Designing a minibinder for fluorescence recovery protein

How can a small helical protein grip a surface that mixes acidic side chains, oily patches and exposed backbone? This site on bacterial fluorescence recovery protein poses that problem, because any polar group that gives up its water needs a partner in exchange.

Target sequence: MLRDIKWSPSEKKIAREAFNKAHEREMESIKFSLYEKVAAIKKDKDIWELHNYLSERRDQVDSKYDYRYSVLLNVFARLIMEGFLFEDDLVGLSDEKIAIIDKFCSL

Starting binder, 83 residues: DLAKKITKKIKKFLKENLDEIIKTGIRFLKKDPNGRGLRRFIQSIQRRYAKENGPMSLEEFKVIQAAGKALAEKVKKLIKKEQ

Predicted starting complex, target first:
Amino acid sequence: MLRDIKWSPSEKKIAREAFNKAHEREMESIKFSLYEKVAAIKKDKDIWELHNYLSERRDQVDSKYDYRYSVLLNVFARLIMEGFLFEDDLVGLSDEKIAIIDKFCSL
Amino acid sequence: DLAKKITKKIKKFLKENLDEIIKTGIRFLKKDPNGRGLRRFIQSIQRRYAKENGPMSLEEFKVIQAAGKALAEKVKKLIKKEQ
Repeated sequence: MLRDIKWSPSEKKIAREAFNKAHEREMESIKFSLYEKVAAIKKDKDIWELHNYLSERRDQVDSKYDYRYSVLLNVFARLIMEGFLFEDDLVGLSDEKIAIIDKFCSL
Repeated sequence: DLAKKITKKIKKFLKENLDEIIKTGIRFLKKDPNGRGLRRFIQSIQRRYAKENGPMSLEEFKVIQAAGKALAEKVKKLIKKEQ
């Protein structure tokens, strides 16, 4: 199903830009959260909780940003559901691709 | 704790911006109440929040997403009453 989907040159450009924007937004979100968590340190254990937070965020980023066209529509759906990708970033993708993303967001 | 601070901050934001959020919700949810319209509505809340409060954490987004879905149900009822 996803393996049979074709990506035009213009769609590949839109997809790359959307993927990069989402990554930038996620890294900005992590950076902002890091500043807030550092300012909120009161006990020694808060330091280790911050480490755990960053470790978890790294694992999530490393696993989710997968730029293989066979899984990319699922990646975009996940990024939309997590708030790092907007519907407007995907303008120019075919209606078929948008419908597939919409279906994944409904799951 | 942090969860309480996030909820309180978001409740304040929603209260201060409610009229504009409802206007936006009516516009998006008339067109598509559950799919992309709902997502565009939540994203509009997210964008307004980020303008006032800086980049949104994943935890803040989860709270805004839940609140936005609840607001969307209320807005859908308003749309039906006006029809």

All structures and effects here are computed, and none has been confirmed by experiment. Each mutant is built from, and compared with, the parent, meaning the best design so far. Substitutions are always in the binder.

Problem. In the binder's second helix, Arg39 forms salt bridges with target Glu87 and Asp102 and touches Cys105, while Arg40 pairs with target Asp88 and rests on Glu87. What does Arg39→Gln + Arg40→Met do to predicted affinity?

Solution. It reduces it. Neither new residue keeps a steady contact, and the binder docks differently. Losing positive charge beside an acidic patch is the likely cause, though the substitutions cannot be judged separately.

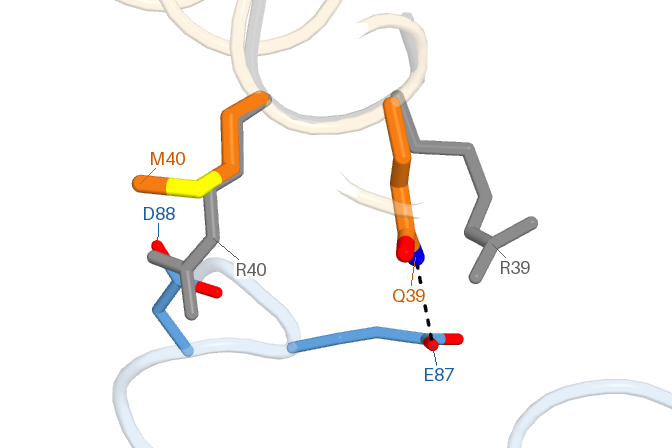
Arg39→Gln + Arg40→Met is shown near target Glu87 and Asp88, with the old binder laid onto the new pose, old side chains gray, new ones orange and target residues blue. Only one of the repeated predictions is pictured each time, with dashes for its possible hydrogen bonds; the text goes by what most predictions agree on, which may be fewer bonds.

Problem. Binder Ser57, in a loop, grazes target Ser29 and Ser33, and binder Phe61, in the third helix, lies against target Glu82 and Gly83. Does Ser57→Glu + Phe61→Gln favour binding or disfavour it?

Solution. It is predicted to disfavour it strongly, and no reliable complex emerges. The added negative charge or the lost ring could be responsible.

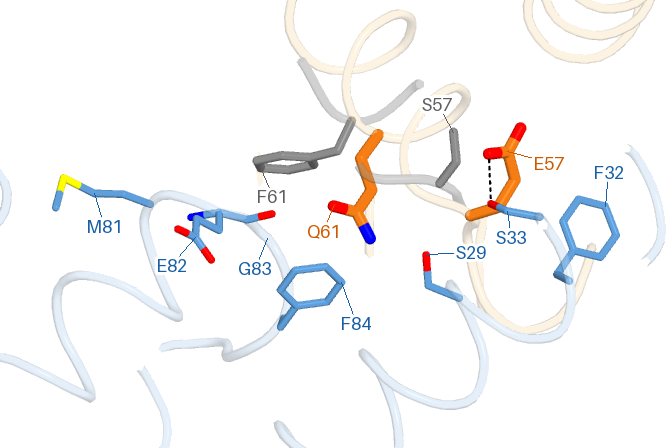
Ser57→Glu + Phe61→Gln is shown with target Ser29, Ser33, Glu82 and Gly83.

Problem. Binder Gly35, in the loop before the second helix, just brushes target Asp102. Does Gly35→Tyr make the binder stickier?

Solution. No, less sticky, by prediction. The ring settles against target Asp102 and Ser106, and some new contacts form nearby, but binder Arg40 loses its salt bridge to target Asp88 and binder Arg36 leaves target Ile98. A side chain here may disturb the neighbouring arginines.

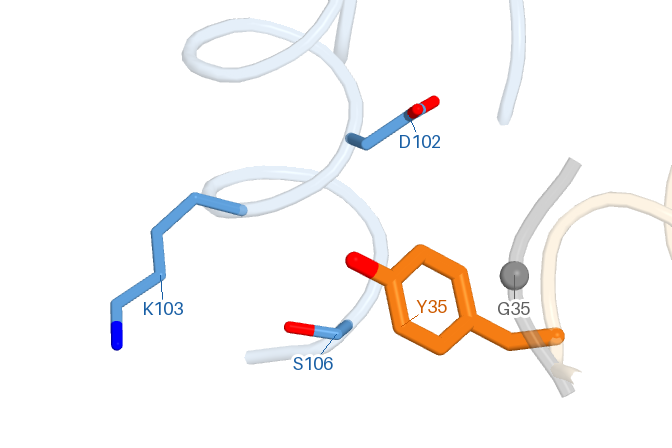
Gly35→Tyr is shown with target Asp102, Lys103 and Ser106.

Problem. Binder Arg40 pairs with target Asp88, and binder Pro55, in the loop before the third helix, rests on target Glu28 and Phe32. How does Arg40→Ala + Pro55→Tyr affect affinity?

Solution. Predicted affinity falls sharply. Alanine holds no contact, and tyrosine keeps only target Phe32. Both sites lose something, so either could account for the drop.

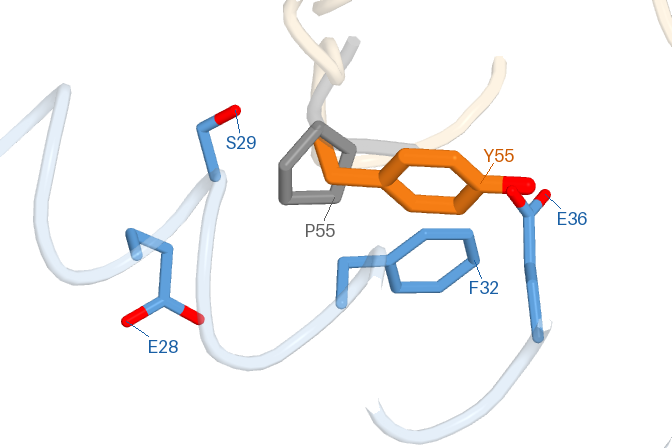
Pro55→Tyr is shown with target Glu28, Ser29, Phe32 and Glu36.

Problem. Binder Gly35 has only its glancing contact with target Asp102. Does Gly35→Val help binding or hinder it?

Solution. It is predicted to hinder it severely, leaving the binder without a dependable placement. Since tyrosine also did harm, the loop may need a backbone shape that glycine adopts easily and that valine, branched close to the backbone, especially resists.

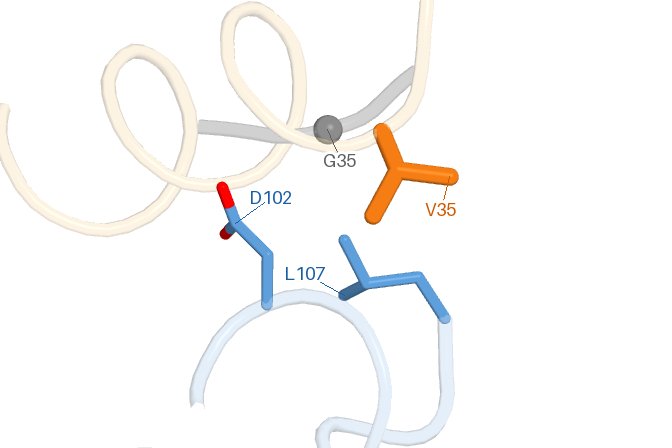
Gly35→Val is shown with target Asp102 and Leu107.

Problem. Binder Arg36, in the second helix, lies against target Glu87 and Ile98. Binder Gln65, in the third, hydrogen-bonds to the backbone of target Met81. Is the binder stickier with Arg36→His + Gln65→Phe?

Solution. No, it is expected to be far less sticky, and its position becomes uncertain. Histidine is shorter and mostly neutral, and phenylalanine's ring cannot replace glutamine's hydrogen bond, so either might be at fault.

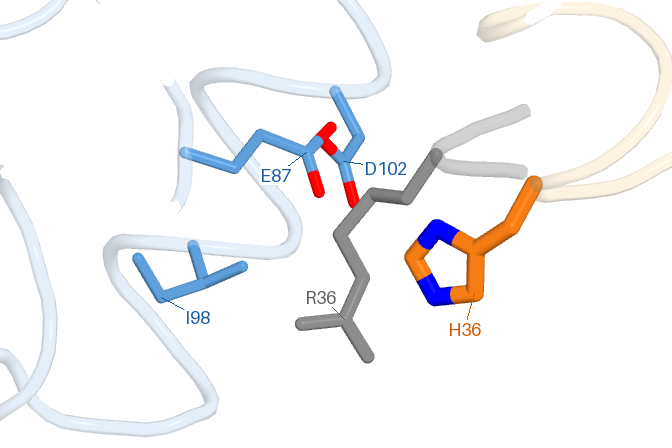
Arg36→His is shown with target Glu87, Ile98 and Asp102.

Problem. Binder Arg47, in the second helix, leans on target Phe86 and pairs with Asp88, while binder Pro55 meets target Glu28 and Phe32. What does Arg47→Leu + Pro55→Leu do to affinity?

Solution. It greatly reduces predicted affinity, and no convincing complex forms. Leucine offers neither arginine's charge nor proline's rigidity, and both losses may matter.

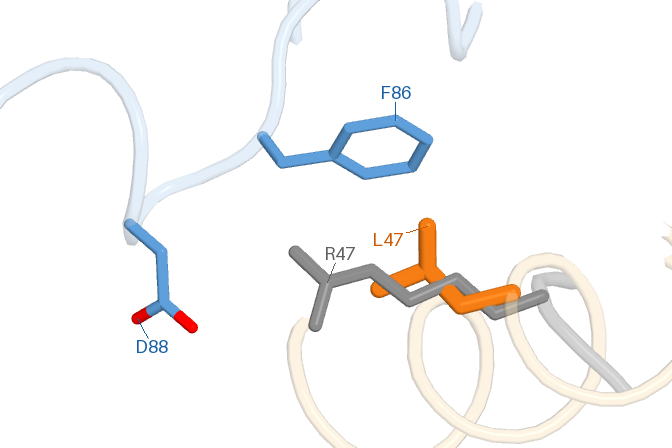
Arg47→Leu is shown with target Phe86 and Asp88.

Problem. Binder Gln46 hydrogen-bonds to the backbone of target Gly83 and touches Phe86, next to binder Arg47 and its salt bridge to target Asp88. Does Gln46→Lys + Arg47→Glu favour binding?

Solution. It heavily disfavours binding in the prediction, which finds no trustworthy arrangement. Glutamate would probably repel target Asp88, although losing glutamine's amide may contribute too.

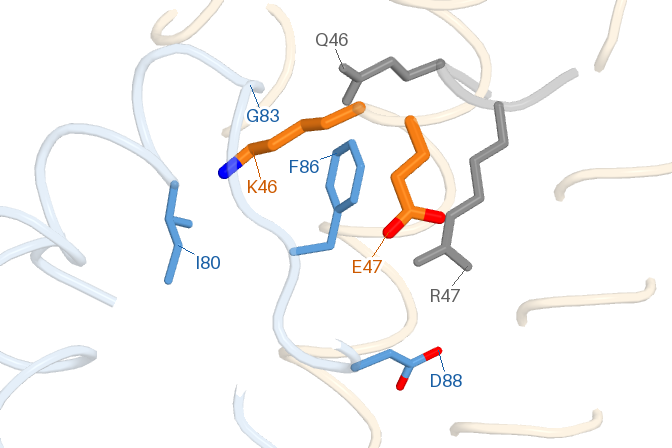
Gln46→Lys + Arg47→Glu is shown with target Gly83, Phe86 and Asp88.

Problem. Binder Pro55 sits against both the acidic Glu28 and the aromatic Phe32 of the target. Does Pro55→Lys make the binder stickier?

Solution. No, it is predicted to be much less sticky, with no clear docking position. This substitution isolates the proline. Its compact ring probably fits the surface and fixes the loop's shape, which would also fit the tyrosine and leucine results.

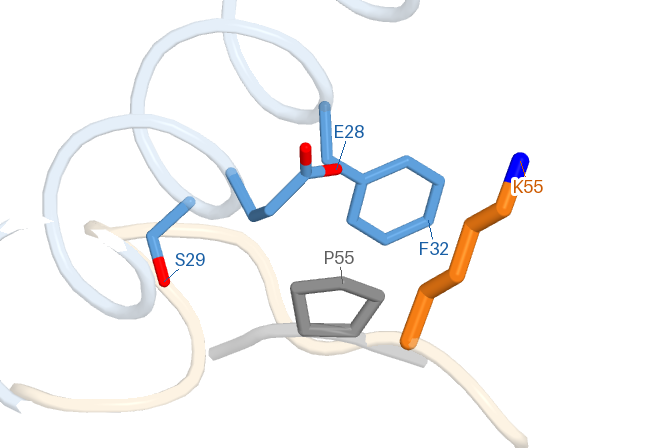
Pro55→Lys is shown with target Glu28, Ser29 and Phe32.

Problem. Binder Phe61 presses its ring against target Glu82 and Gly83. What happens to affinity with Phe61→Arg?

Solution. Predicted affinity rises, and this mutant becomes the parent. Arginine hydrogen-bonds to target Ser29 and the Gly83 backbone while lying against Gly83 and Phe84. Elsewhere, binder Arg36 gains a salt bridge to target Glu87, though binder Arg47 loses its own to Asp88. The pocket seems to suit a long, positive hydrogen-bond donor, a role the shorter, neutral glutamine may not fill.

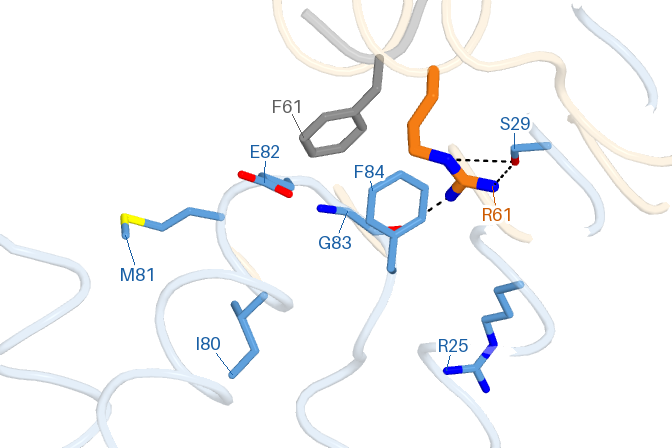
Phe61→Arg is shown with target Ser29, Glu82, Gly83 and Phe84.

Problem. Binder Gln65 reaches the backbone of target Met81 with its amide. Does Gln65→Asn favour binding or disfavour it?

Solution. It is predicted to disfavour it strongly. Asparagine makes no steady contact, and binder Gln46 also loses its hydrogen bond to target Gly83. The same amide on a chain one carbon shorter apparently cannot reach Met81.

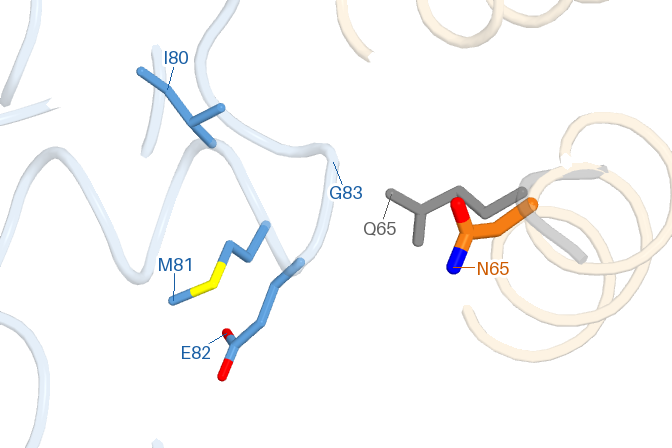
Gln65→Asn is shown with target Ile80, Met81, Glu82 and Gly83.

Problem. Binder Arg39 bridges target Glu87 and Asp102, and binder Gln46 bonds to the target's Gly83 backbone. Does Arg39→Lys + Gln46→Phe give a stickier binder?

Solution. No, a less sticky one is predicted. Lysine keeps both salt bridges, while phenylalanine lies against target Glu82 and Gly83 without the hydrogen bond. Binder Arg36 also loses target Glu87 and Ile98. New packing on target Met81 seems not to compensate, but neither substitution can be singled out.

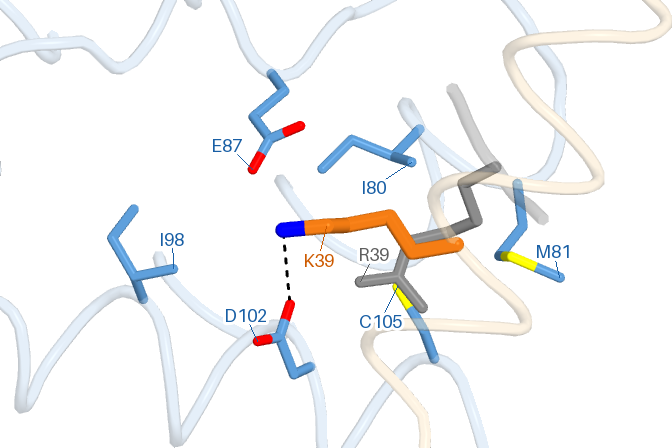
Arg39→Lys is shown with target Ile80, Glu87, Asp102 and Cys105.

Problem. Binder Arg39 pairs with target Glu87 and Asp102, and binder Arg61 bonds to target Ser29 and Gly83. What does Arg39→Glu + Arg61→Met do to affinity?

Solution. It lowers predicted affinity steeply, and the binder finds no reliable position. Glutamate would face acidic residues, and methionine cannot donate arginine's hydrogen bonds, so both are plausible causes.

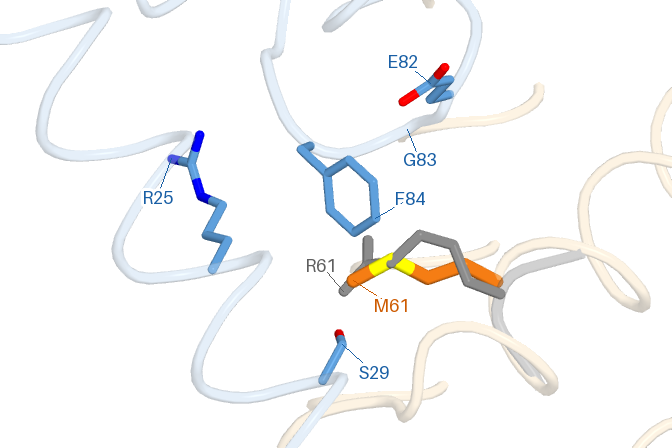
Arg61→Met is shown with target Ser29, Gly83 and Phe84, the mutant laid onto the parent's pose.

Problem. Binder Arg40 rests on target Glu87, and binder Met56, in a loop, bonds through its backbone to target Ser29. Does Arg40→Asn + Met56→Leu work for binding or against it?

Solution. Strongly against it, according to the prediction. Leucine preserves the backbone bond, but asparagine only skims target Glu87. Binder Arg36 rearranges, and binder Gln43 loses its bond to the Glu87 backbone. This suggests trouble around position 40, without clearing the leucine.

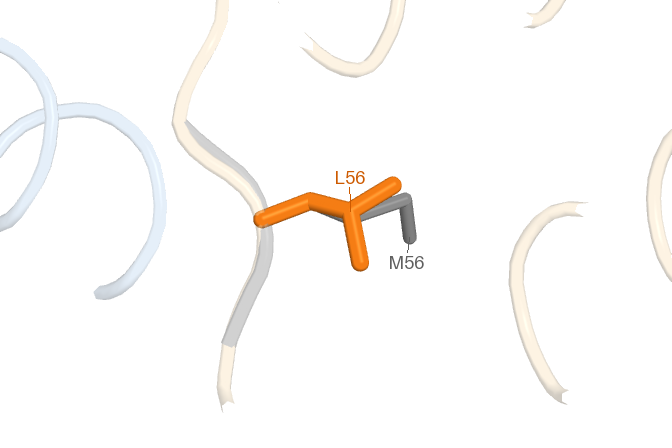
Met56→Leu is shown, with no target residue close enough to draw.

Problem. Binder Glu60, in the third helix, sits near the like charge of target Glu36. Does Glu60→Leu make the binder stickier?

Solution. No, it is predicted to be about equally sticky, so the parent stays. Leucine makes no steady contact, while binder Lys9 and Arg47 gain salt bridges to target Glu36 and Asp88, respectively. These bring no clear benefit, and the original repulsion may have been softened by water.

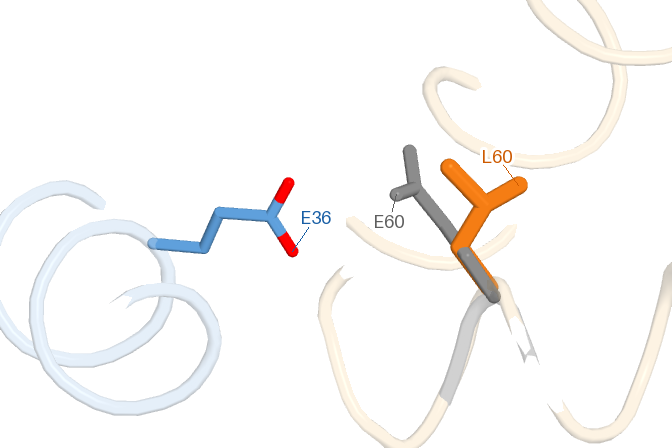
Glu60→Leu is shown with target Glu36.

Problem. Binder Ala50, in the second helix, has no steady target contact. Binder Leu58, in the third, nestles among target Ser29, Ile30, Arg57 and Phe84, its backbone bonding to Ser29 and Ser33. How does Ala50→Glu + Leu58→Ile change affinity?

Solution. It raises predicted affinity, and both substitutions pass into the new parent. Isoleucine keeps leucine's packing and adds target Ser33, although the backbone bond to Ser29 goes and binder Lys62 nears the like-charged target Arg57. Glu50 makes no steady contact. A snugger fit at 58 is plausible, but glutamate could help indirectly, perhaps by stabilising its helix.

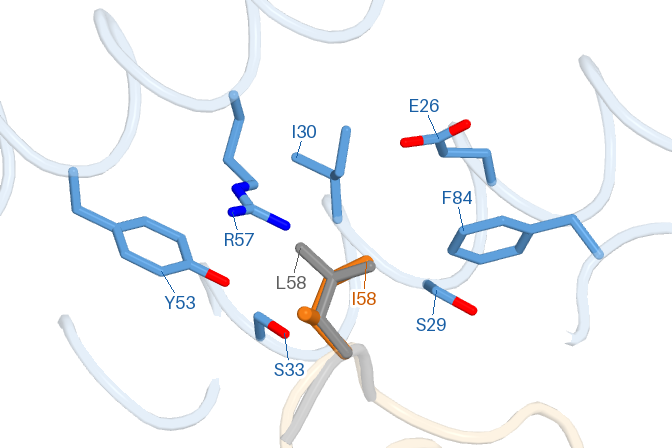
Leu58→Ile is shown with target Ser29, Ile30, Ser33, Arg57 and Phe84.

Problem. Binder Ile45 and Leu78, in the second and third helices, have no steady target contacts. Does Ile45→Val + Leu78→Ile favour binding or disfavour it?

Solution. Neither, the prediction suggests, and the parent is kept. Both residues stay off the interface. Binder Gln43 gains packing on target Glu87, and binder Arg40 loses its bridge to target Asp88. These conservative substitutions probably leave the fold much as it was.

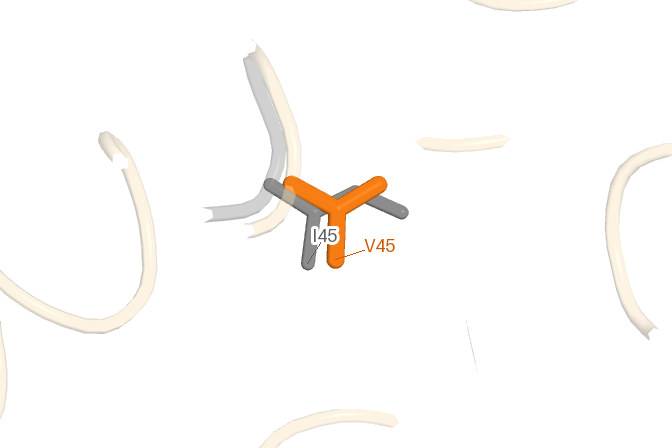
Ile45→Val is shown, with no target residue within drawing range.

Problem. In the current parent, binder Gln65 still bonds to the backbone of target Met81. Does Gln65→Asn make this version stickier?

Solution. No, less sticky in the prediction, though the loss is milder than before. Asparagine now bonds to the backbone of target Glu82, yet binder Gln46 again loses target Gly83. Glutamine's length appears to let both original bonds coexist.

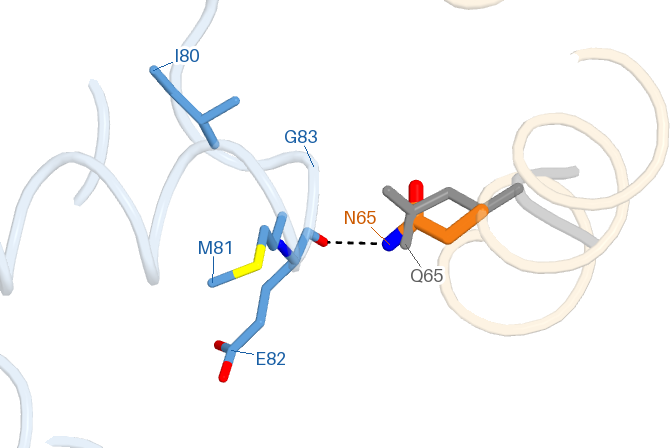
Gln65→Asn is shown in the updated binder with target Met81, Glu82 and Gly83.

Problem. Binder Asn34, in the loop beside Gly35, has no steady target contact. What does Asn34→Ser do to affinity?

Solution. It reduces predicted affinity. Serine merely grazes target Leu107, while binder Leu2, Glu59 and Glu60 shift away from target Glu36. The contacts do not explain the loss, though a change in loop shape might.

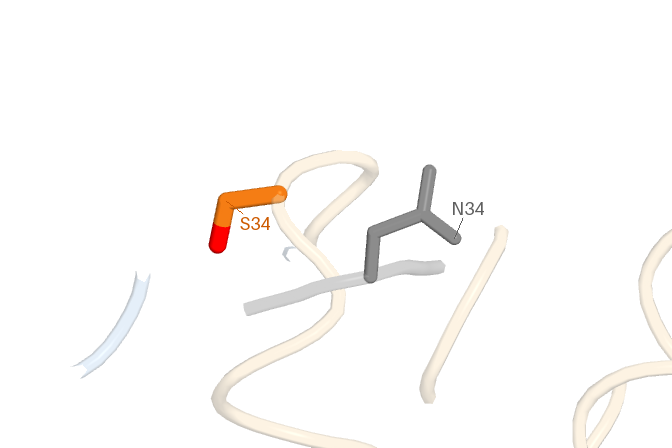
Asn34→Ser is shown with the old binder laid onto the new pose and no target residue close enough to draw.

The best design overall carries Ala50→Glu + Leu58→Ile + Phe61→Arg. It is predicted to bind far better than the starting binder, with a confidently modelled interface.

Final sequence: DLAKKITKKIKKFLKENLDEIIKTGIRFLKKDPNGRGLRRFIQSIQRRYEKENGPMSIEERKVIQAAGKALAEKVKKLIKKEQ

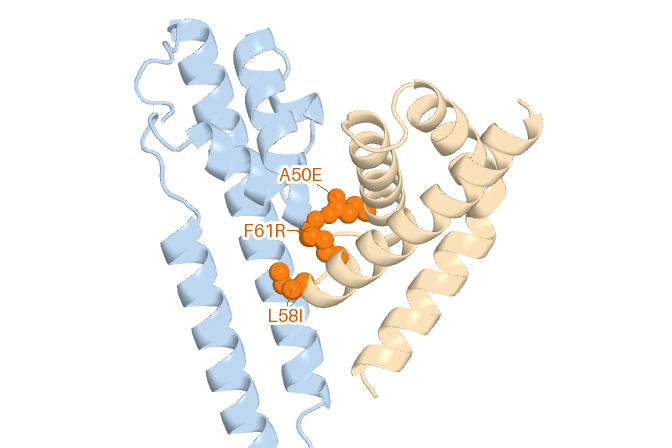
The final complex has the target in pale blue and the binder in pale orange, with side chains that differ from the start as orange spheres.

What does this target want? The predictions favour long, positive side chains at binder positions 36, 39, 40 and 47, facing target Glu87, Asp88 and Asp102, although these arginines were only ever replaced alongside other substitutions. They also favour hydrogen bonds to exposed target backbone, from binder Gln43 to Glu87, Gln46 and Arg61 to Gly83, and Gln65 to Met81. Single substitutions support arginine at 61 and glutamine's full length at 65.

Binder position 58 suits a hydrophobic side chain beside target Ile30 and Phe84, with isoleucine preferred when accompanied by Glu50. In the binder's loops, the predictions favour keeping Asn34, Gly35 and Pro55. They argue against placing acids opposite the acidic patch, shortening side chains that reach the target's backbone, and trading those hydrogen bonds for bulk.